Side-chain changes in a minibinder against an LprI-like protein

The target was a lysozyme inhibitor LprI-like N-terminal domain-containing protein from Oceanospirillales, possibly a single domain of it. Its site was largely helical, bordered by loops.

Target sequence: MNKMISLLFAFVSLSAFATDAAPDCQNATTTMEINQCALLQLEMAEAEMYRYLDAALNDHEADASLVESIQLAQEAWEGYREAHCDAVYTQWRDGTIRGVMSLSCKKQLTQARTHTLWASFLITMEGESSLPEPEH

Starting binder, 69 residues: DDEFDDAVARIVYQILNLGDDGGDEEEAKELFEKLESLLENNSDDDDDDEKYKNIKKYILKFLAQIKNQ

Predicted complex (target, then binder):
């Protein structure tokens, strides 16, 4: 019984270890700092997208065929995002801005995907939604 | 020129993330004017001239897409 409590503490410690120091994006000046800020913006957009995806899957959980279709569409979209923004990275391969361009590409597509998930799967016939319209 | 390249990256980042902050066409125009001024002040390198052409072209296309939203 007491050994199971020790495993719970180990999980908490692992979670705390994963955090990086937050960048100061209002004062970022170097390309490395700007790339870290662009990555942070992408990670925030991804967290928001997965929040909306989870809500869509939960709202339709009684319809297994629809849940499967939403998941397949998400998987295909993730493949599209990767390929498209890799092309953007290639377009800018000779410049120091290649990181900003590729990361901003992924962030912008991710924000658009969140809005599509909301519009397609989170609005009821009565116009109610468990989450608001995304701001992007 | 690391300092020059850093400044270009910063302004480009600001333009590409305007939508997150509710930015509008006027803010985009101000940032683009900053970018143009920066590029003019550092236009003495042939490699920079080619990068400047591609960056300006891309940003103008991006700004046109924002205007249509």
């Amino acid at each position: 019984m007491n050994k199971m409590i020790s495993l719970l503490f180990a999980f908490v410690s692992l979670s705390a270890f994963a955090t990086d120091a937050a960048p100061d994006c209002q004062n970022a000046t170097t390309t490395m700092e700007i790339n870290q800020c662009a990555l942070l913006q992408l990670e925030m957009a991804e967290a928001e997208m997965y929040r909306y995806l989870d809500a869509a899957l939960n709202d339709h959980e009684a319809d297994a065929s629809l849940v499967e279709s939403i998941q397949l569409a998400q998987e295909a979209w993730e493949g599209y995002r990767e390929a498209h923004c890799d092309a953007v990275y290639t377009q800018w391969r000779d410049g120091t801005i290649r990181g900003v361009m590729s990361l901003s590409c992924k962030k912008q597509l991710t924000q658009a995907r969140t809005h599509t998930l909301w519009a397609s799967f989170l609005i009821t016939m009565e116009g109610e939604s468990s989450l608001p319209e995304p701001e992007h | 020129d690391d300092e020059f390249d850093d400044a270009v990256a910063r302004i480009v980042y600001q333009i590409l993330n305007l939508g997150d902050d509710g930015g509008d066409e006027e803010e985009a125009k101000e940032l683009f004017e900053k970018l143009e001024s920066l590029l003019e002040n550092n236009s003495d390198d042939d490699d920079d001239d080619e990068k400047y052409k591609n960056i300006k072209k891309y940003i103008l296309k991006f700004l046109a897409q924002i205007k249509n939203q």

Binder helix 1 ran from target T30 and T31, past I34 and M101, to K107 and H136, while helix 3 lay against target W92. All structures were modeled rather than measured, so every effect on binding is a prediction. Each candidate was made from, and compared with, the best design so far, called the incumbent.

The first candidate combined Y13F and D21E in helix 1. Binder Y13 had rested on target I34, C37 and A38, while D21 had no stable contact. The pair was computed to be favorable and was carried forward. F13 added target Q41 and V100, and binder N17 gained a hydrogen bond to Q41. E21 stayed unengaged, suggesting that the ring's fit on this mostly nonpolar patch mattered more, although neither change was tested alone.

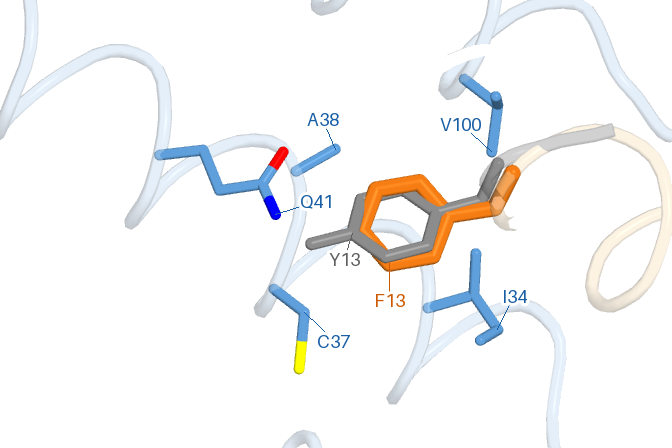
Y13F with target I34, C37, A38, Q41 and V100; close-ups show the old side chain in gray, the new in orange and target residues in blue. These views use one predicted model apiece and draw its polar contacts as dashes; some don't hold up in repeat predictions, and the text doesn't count them.

V8T, R10K and L16Q followed. Binder V8 had touched target T96, R10 had contacted I34 and the T29 backbone, and L16 had grazed V100, M101, S104 and Q108. The candidate ranked far worse and could not be placed reliably on the target. A polar amide may have suited the surface around V100 and M101 poorly.

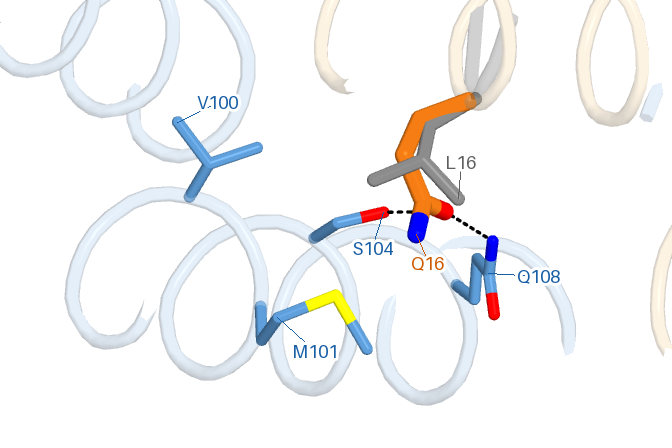
L16Q with target V100, M101, S104 and Q108.

L16F was paired with D20N. Beside the lightly engaged L16, binder D20 had formed a salt bridge with target K107, a hydrogen bond to Q111 and a contact with H136. The ranking was essentially unchanged. F16 settled on target M101 and S104, whereas N20 only brushed H136, so better packing may have offset the lost polar bonds.

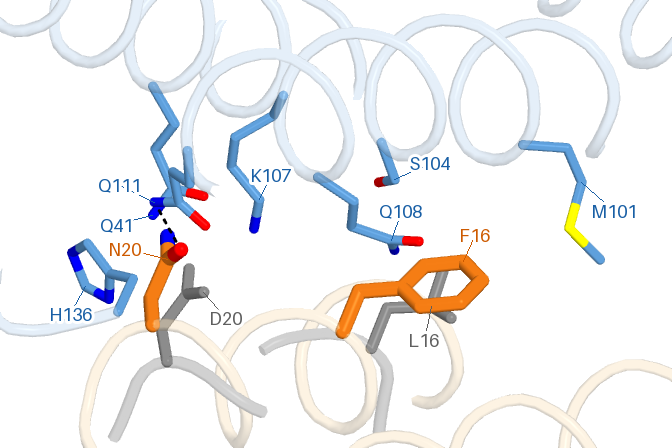
L16F and D20N with target residues including M101, S104, K107, Q111 and H136.

The next changes were D6G and F62E. Binder D6 had touched target T30 and hydrogen-bonded to T31, and F62 in helix 3 had grazed Q108. This was a much poorer predicted binder. G6 lost the hydrogen bonds and E62 found no lasting partner. Either the missing bonds or a charge in place of a ring that may support the fold could have been responsible.

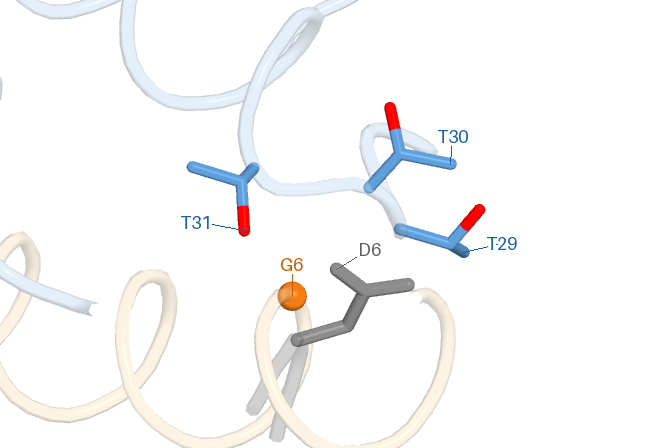
D6G with target T29, T30 and T31.

D48K, D49K and K51L altered helix 3 residues that had no persistent target contact. The candidate scored above the incumbent and replaced it. L51 lay against target W92 and G95, and binder N54 also reached W92. Leucine plausibly covered the indole ring better than lysine, though the two new lysines, still unengaged, could have contributed through charge.

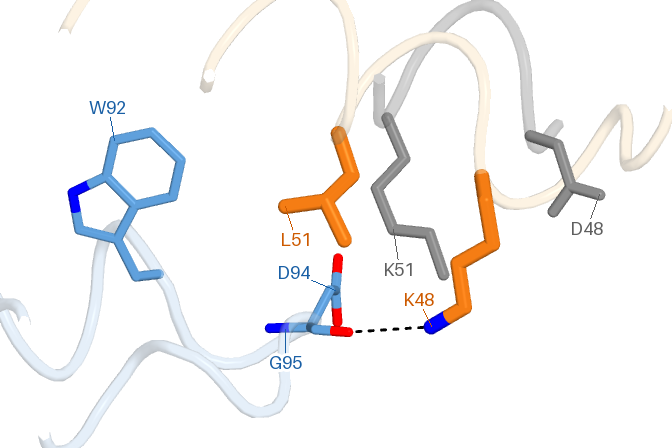
K51L and D48K with target W92, D94 and G95.

F13Y and E21Y changed the binder ring spanning target I34, C37, A38, Q41 and V100, and a glutamate without a partner. The candidate scored level with the incumbent. Y13 lost V100, while Y21 hydrogen-bonded to target Q41. The hydroxyl at position 13 was apparently tolerable, at least in this pairing.

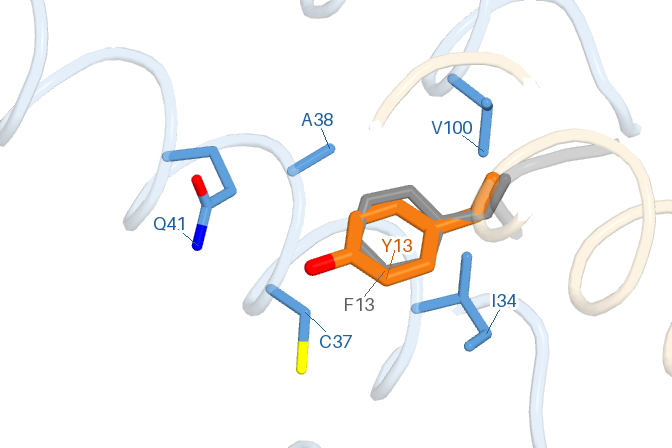
F13Y with target I34, C37, A38, Q41 and V100.

F13T and L51F replaced the same ring and the binder leucine on target W92 and G95. They were computed to be strongly unfavorable. T13 retained only target I34, although F51 extended to D94 and I97. The likelier cause was threonine, which is too short to cover the patch and less suited to a helix.

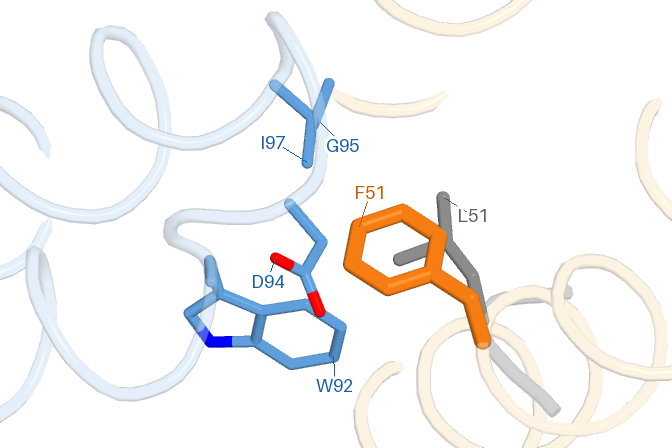
L51F with target W92, D94, G95 and I97.

R10K and N54Q were tried together. Binder R10 had touched target I34 and bonded to the T29 backbone, and N54 had leaned on W92. The ranking hardly moved. K10 kept I34 without the bond, and Q54 kept W92. The bond therefore seemed dispensable, and R10K an unlikely cause of the earlier loss with V8T and L16Q.

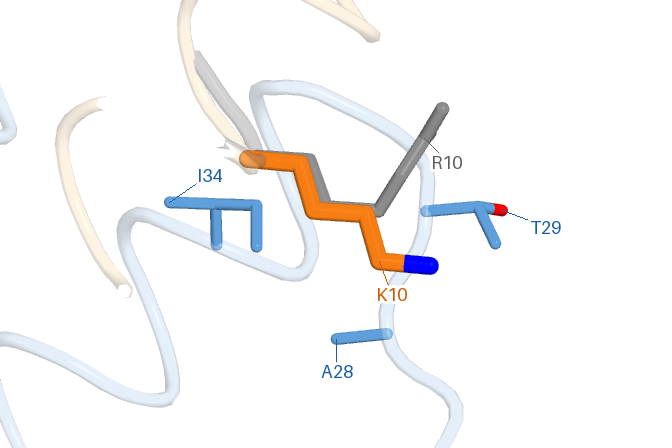
R10K with target A28, T29 and I34.

D6G returned with D20H and E21L. Binder D6 had bonded to target T31, D20 had held K107, Q111 and H136, and E21 had been free. The result was a comparable predicted binder. H20 hydrogen-bonded to target H136, L21 stayed free, and G6 again made only slight contact. Neither aspartate appeared essential, which cast suspicion on F62E in the earlier pairing.

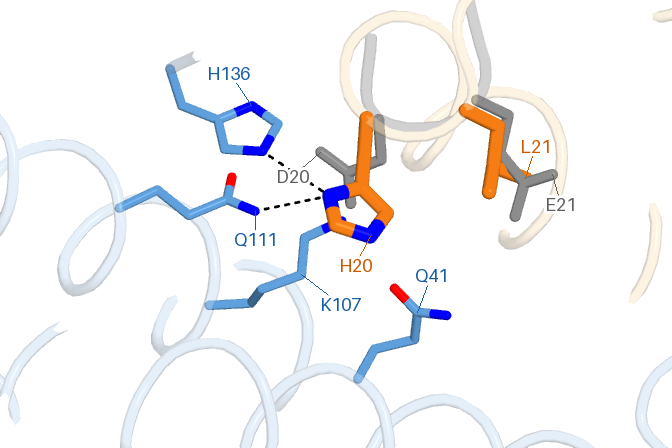
D20H and E21L with target Q41, K107, Q111 and H136.

L16R and N54K introduced positive charges where the binder had skimmed the target around M101 and touched W92. The candidate scored below the incumbent. R16 hydrogen-bonded to target Q108 and K54 to the Q91 backbone, but R16 left V100 and M101. The new bonds may not have repaid the loss of nonpolar cover or the cost of placing charges at the interface.

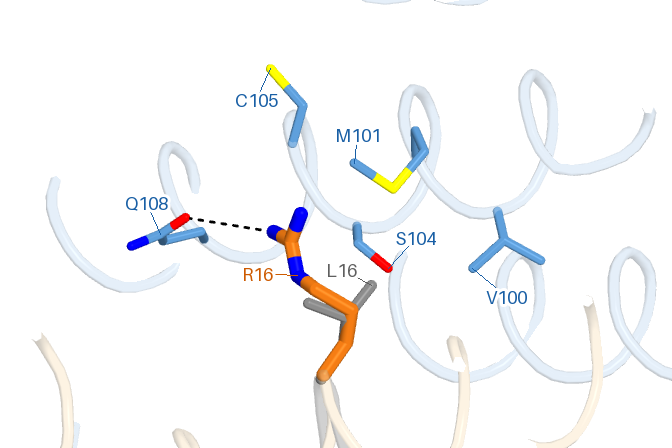
L16R with target V100, M101, S104, C105 and Q108.

F13Q and L51W again changed the binder residues over target I34 and W92. This candidate ranked much worse. Q13 touched target I34 and V100 and bonded to Q41 but lost C37 and A38, while W51 merely matched leucine's contacts. Losing the ring probably hurt, though a penalty from the bulky tryptophan could not be excluded.

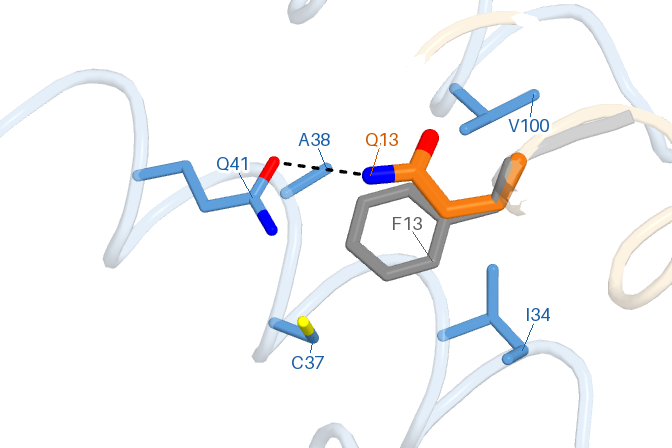
F13Q with target I34, C37, A38, Q41 and V100.

A9W came with D20L. Binder A9 had lightly touched target T31, I34 and I97, and D20 had paired with K107. The changes were computed to be very unfavorable. W9 lay on target T31, T96 and I97, and L20 on K107 and Q108, with binder E21 taking over the salt bridge. Contacts of binder D5, R10 and F13 were lost, suggesting that the large indole displaced helix 1.

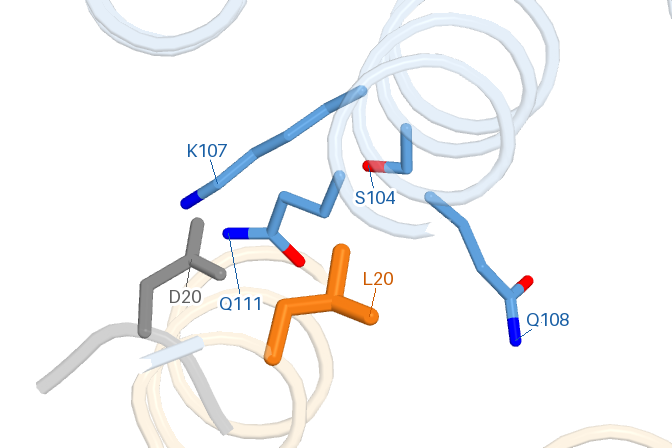
D20L with target S104, K107, Q108 and Q111, the old binder laid onto the new pose.

F13P, K48G and F62L replaced the binder's ring on the target I34 patch, an unengaged lysine and the ring near target Q108. The candidate scored far below the incumbent, with no dependable binding arrangement. Proline removes both the aromatic surface and a backbone hydrogen-bond donor, so it probably disrupted helix 1, though the other changes may have added to the loss.

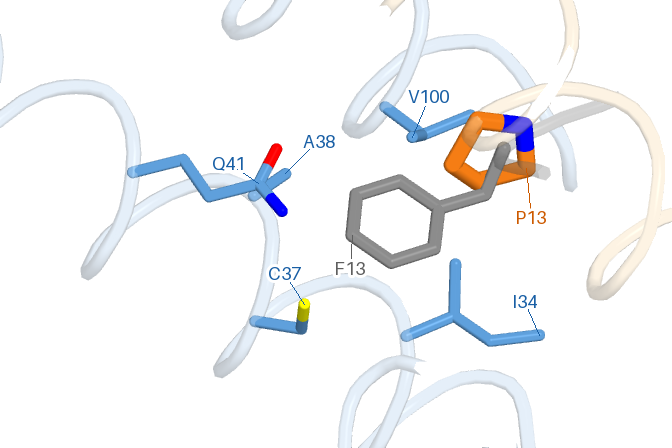
F13P with target I34, C37, A38, Q41 and V100.

D5I and A9Q changed binder residues that had rested on target T96 and grazed T31, I34 and I97, respectively. The result was a far poorer predicted binder whose position was uncertain. Glutamine may have been too long for the space, or isoleucine unsuitable beside T96, but no contacts were available to decide.

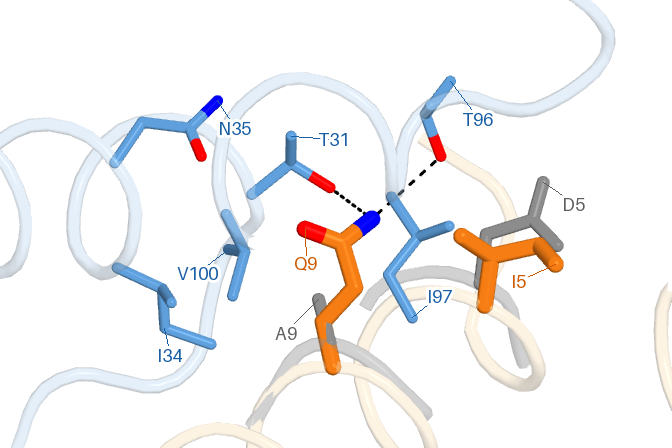
A9Q and D5I with target T31, I34, N35, T96, I97 and V100.

R10Q and F13W altered both binder residues flanking target I34. The candidate ranked about equal to the incumbent. Q10 kept I34 and moved its backbone bond from target T29 to A28. W13 covered most of the old patch and hydrogen-bonded to target Q41, consistent with room for several kinds of aromatic ring.

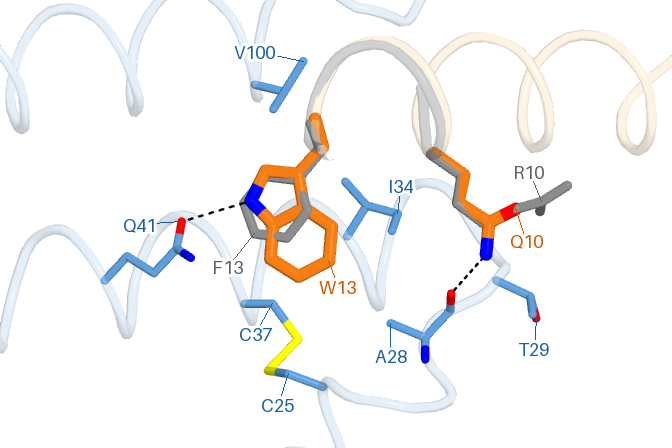
F13W and R10Q with target C25, A28, T29, I34, C37, Q41 and V100.

A9D and L16F changed binder residues that had only loosely met the target, near T31 and M101 respectively. The candidate was a better predicted binder and became the incumbent. D9 hydrogen-bonded to target T31 and T96, and F16 packed against V100, M101 and S104. A short carboxylate plausibly suited the threonine hydroxyls, and a ring the nonpolar surface, but their shares were not separated.

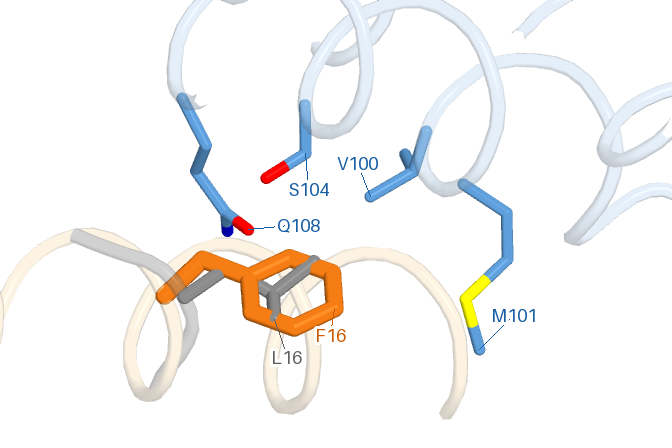
L16F with target V100, M101, S104 and Q108.

V8T was paired with N54Q. Binder V8 by then had no regular target contact, and N54 touched W92. The changes were computed to be roughly neutral. T8 brushed target I97 and Q54 stayed on W92. With V8T and R10K each tolerated in other settings, L16Q was the likeliest cause of their joint loss.

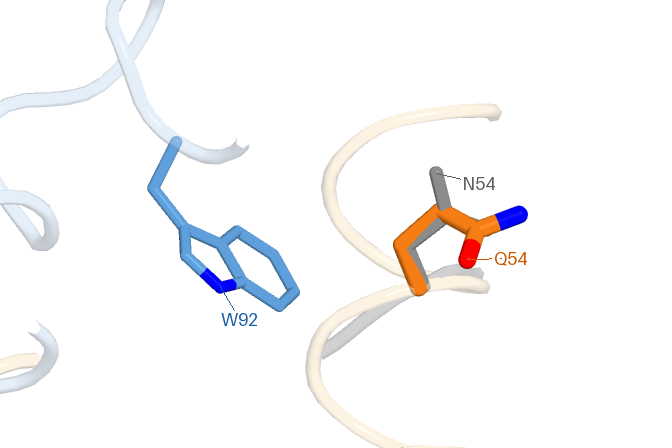
N54Q with target W92.

The best design carried Y13F, D21E, D48K, D49K, K51L, A9D and L16F. It ranked far better than the start, and its interface was predicted with confidence.

Final binder: DDEFDDAVDRIVFQIFNLGDEGGDEEEAKELFEKLESLLENNSDDDDKKELYKNIKKYILKFLAQIKNQ

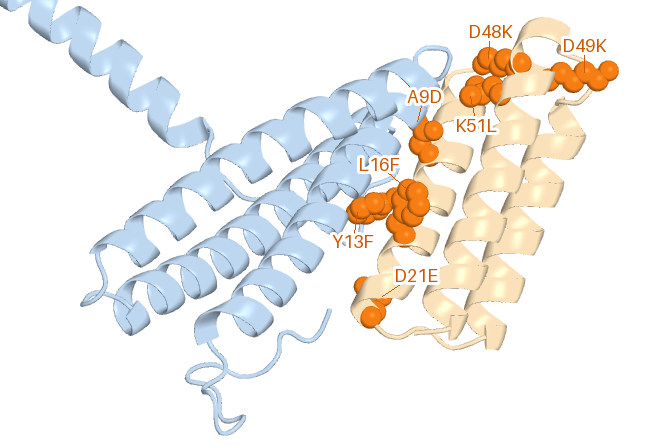
The final complex, with the target in pale blue, the binder in pale orange and side chains that differ from the start as orange spheres.

The predictions favored an aromatic ring at binder position 13 over target I34, C37 and A38, and a hydrophobic residue at 16 over V100 and M101, with phenylalanine at both in the best design. They also favored a short acid at binder position 9 between target T31 and T96, and leucine at 51 joining I55 and Y58 around target W92. Polar contacts from binder positions 6, 10 and 20 were more negotiable, and position 54 accepted either amide. Although these preferences were inferred from combined changes, the predictions argued against nonaromatic residues at 13, polar or charged ones at 16, long or bulky ones at 9, and replacing binder F62.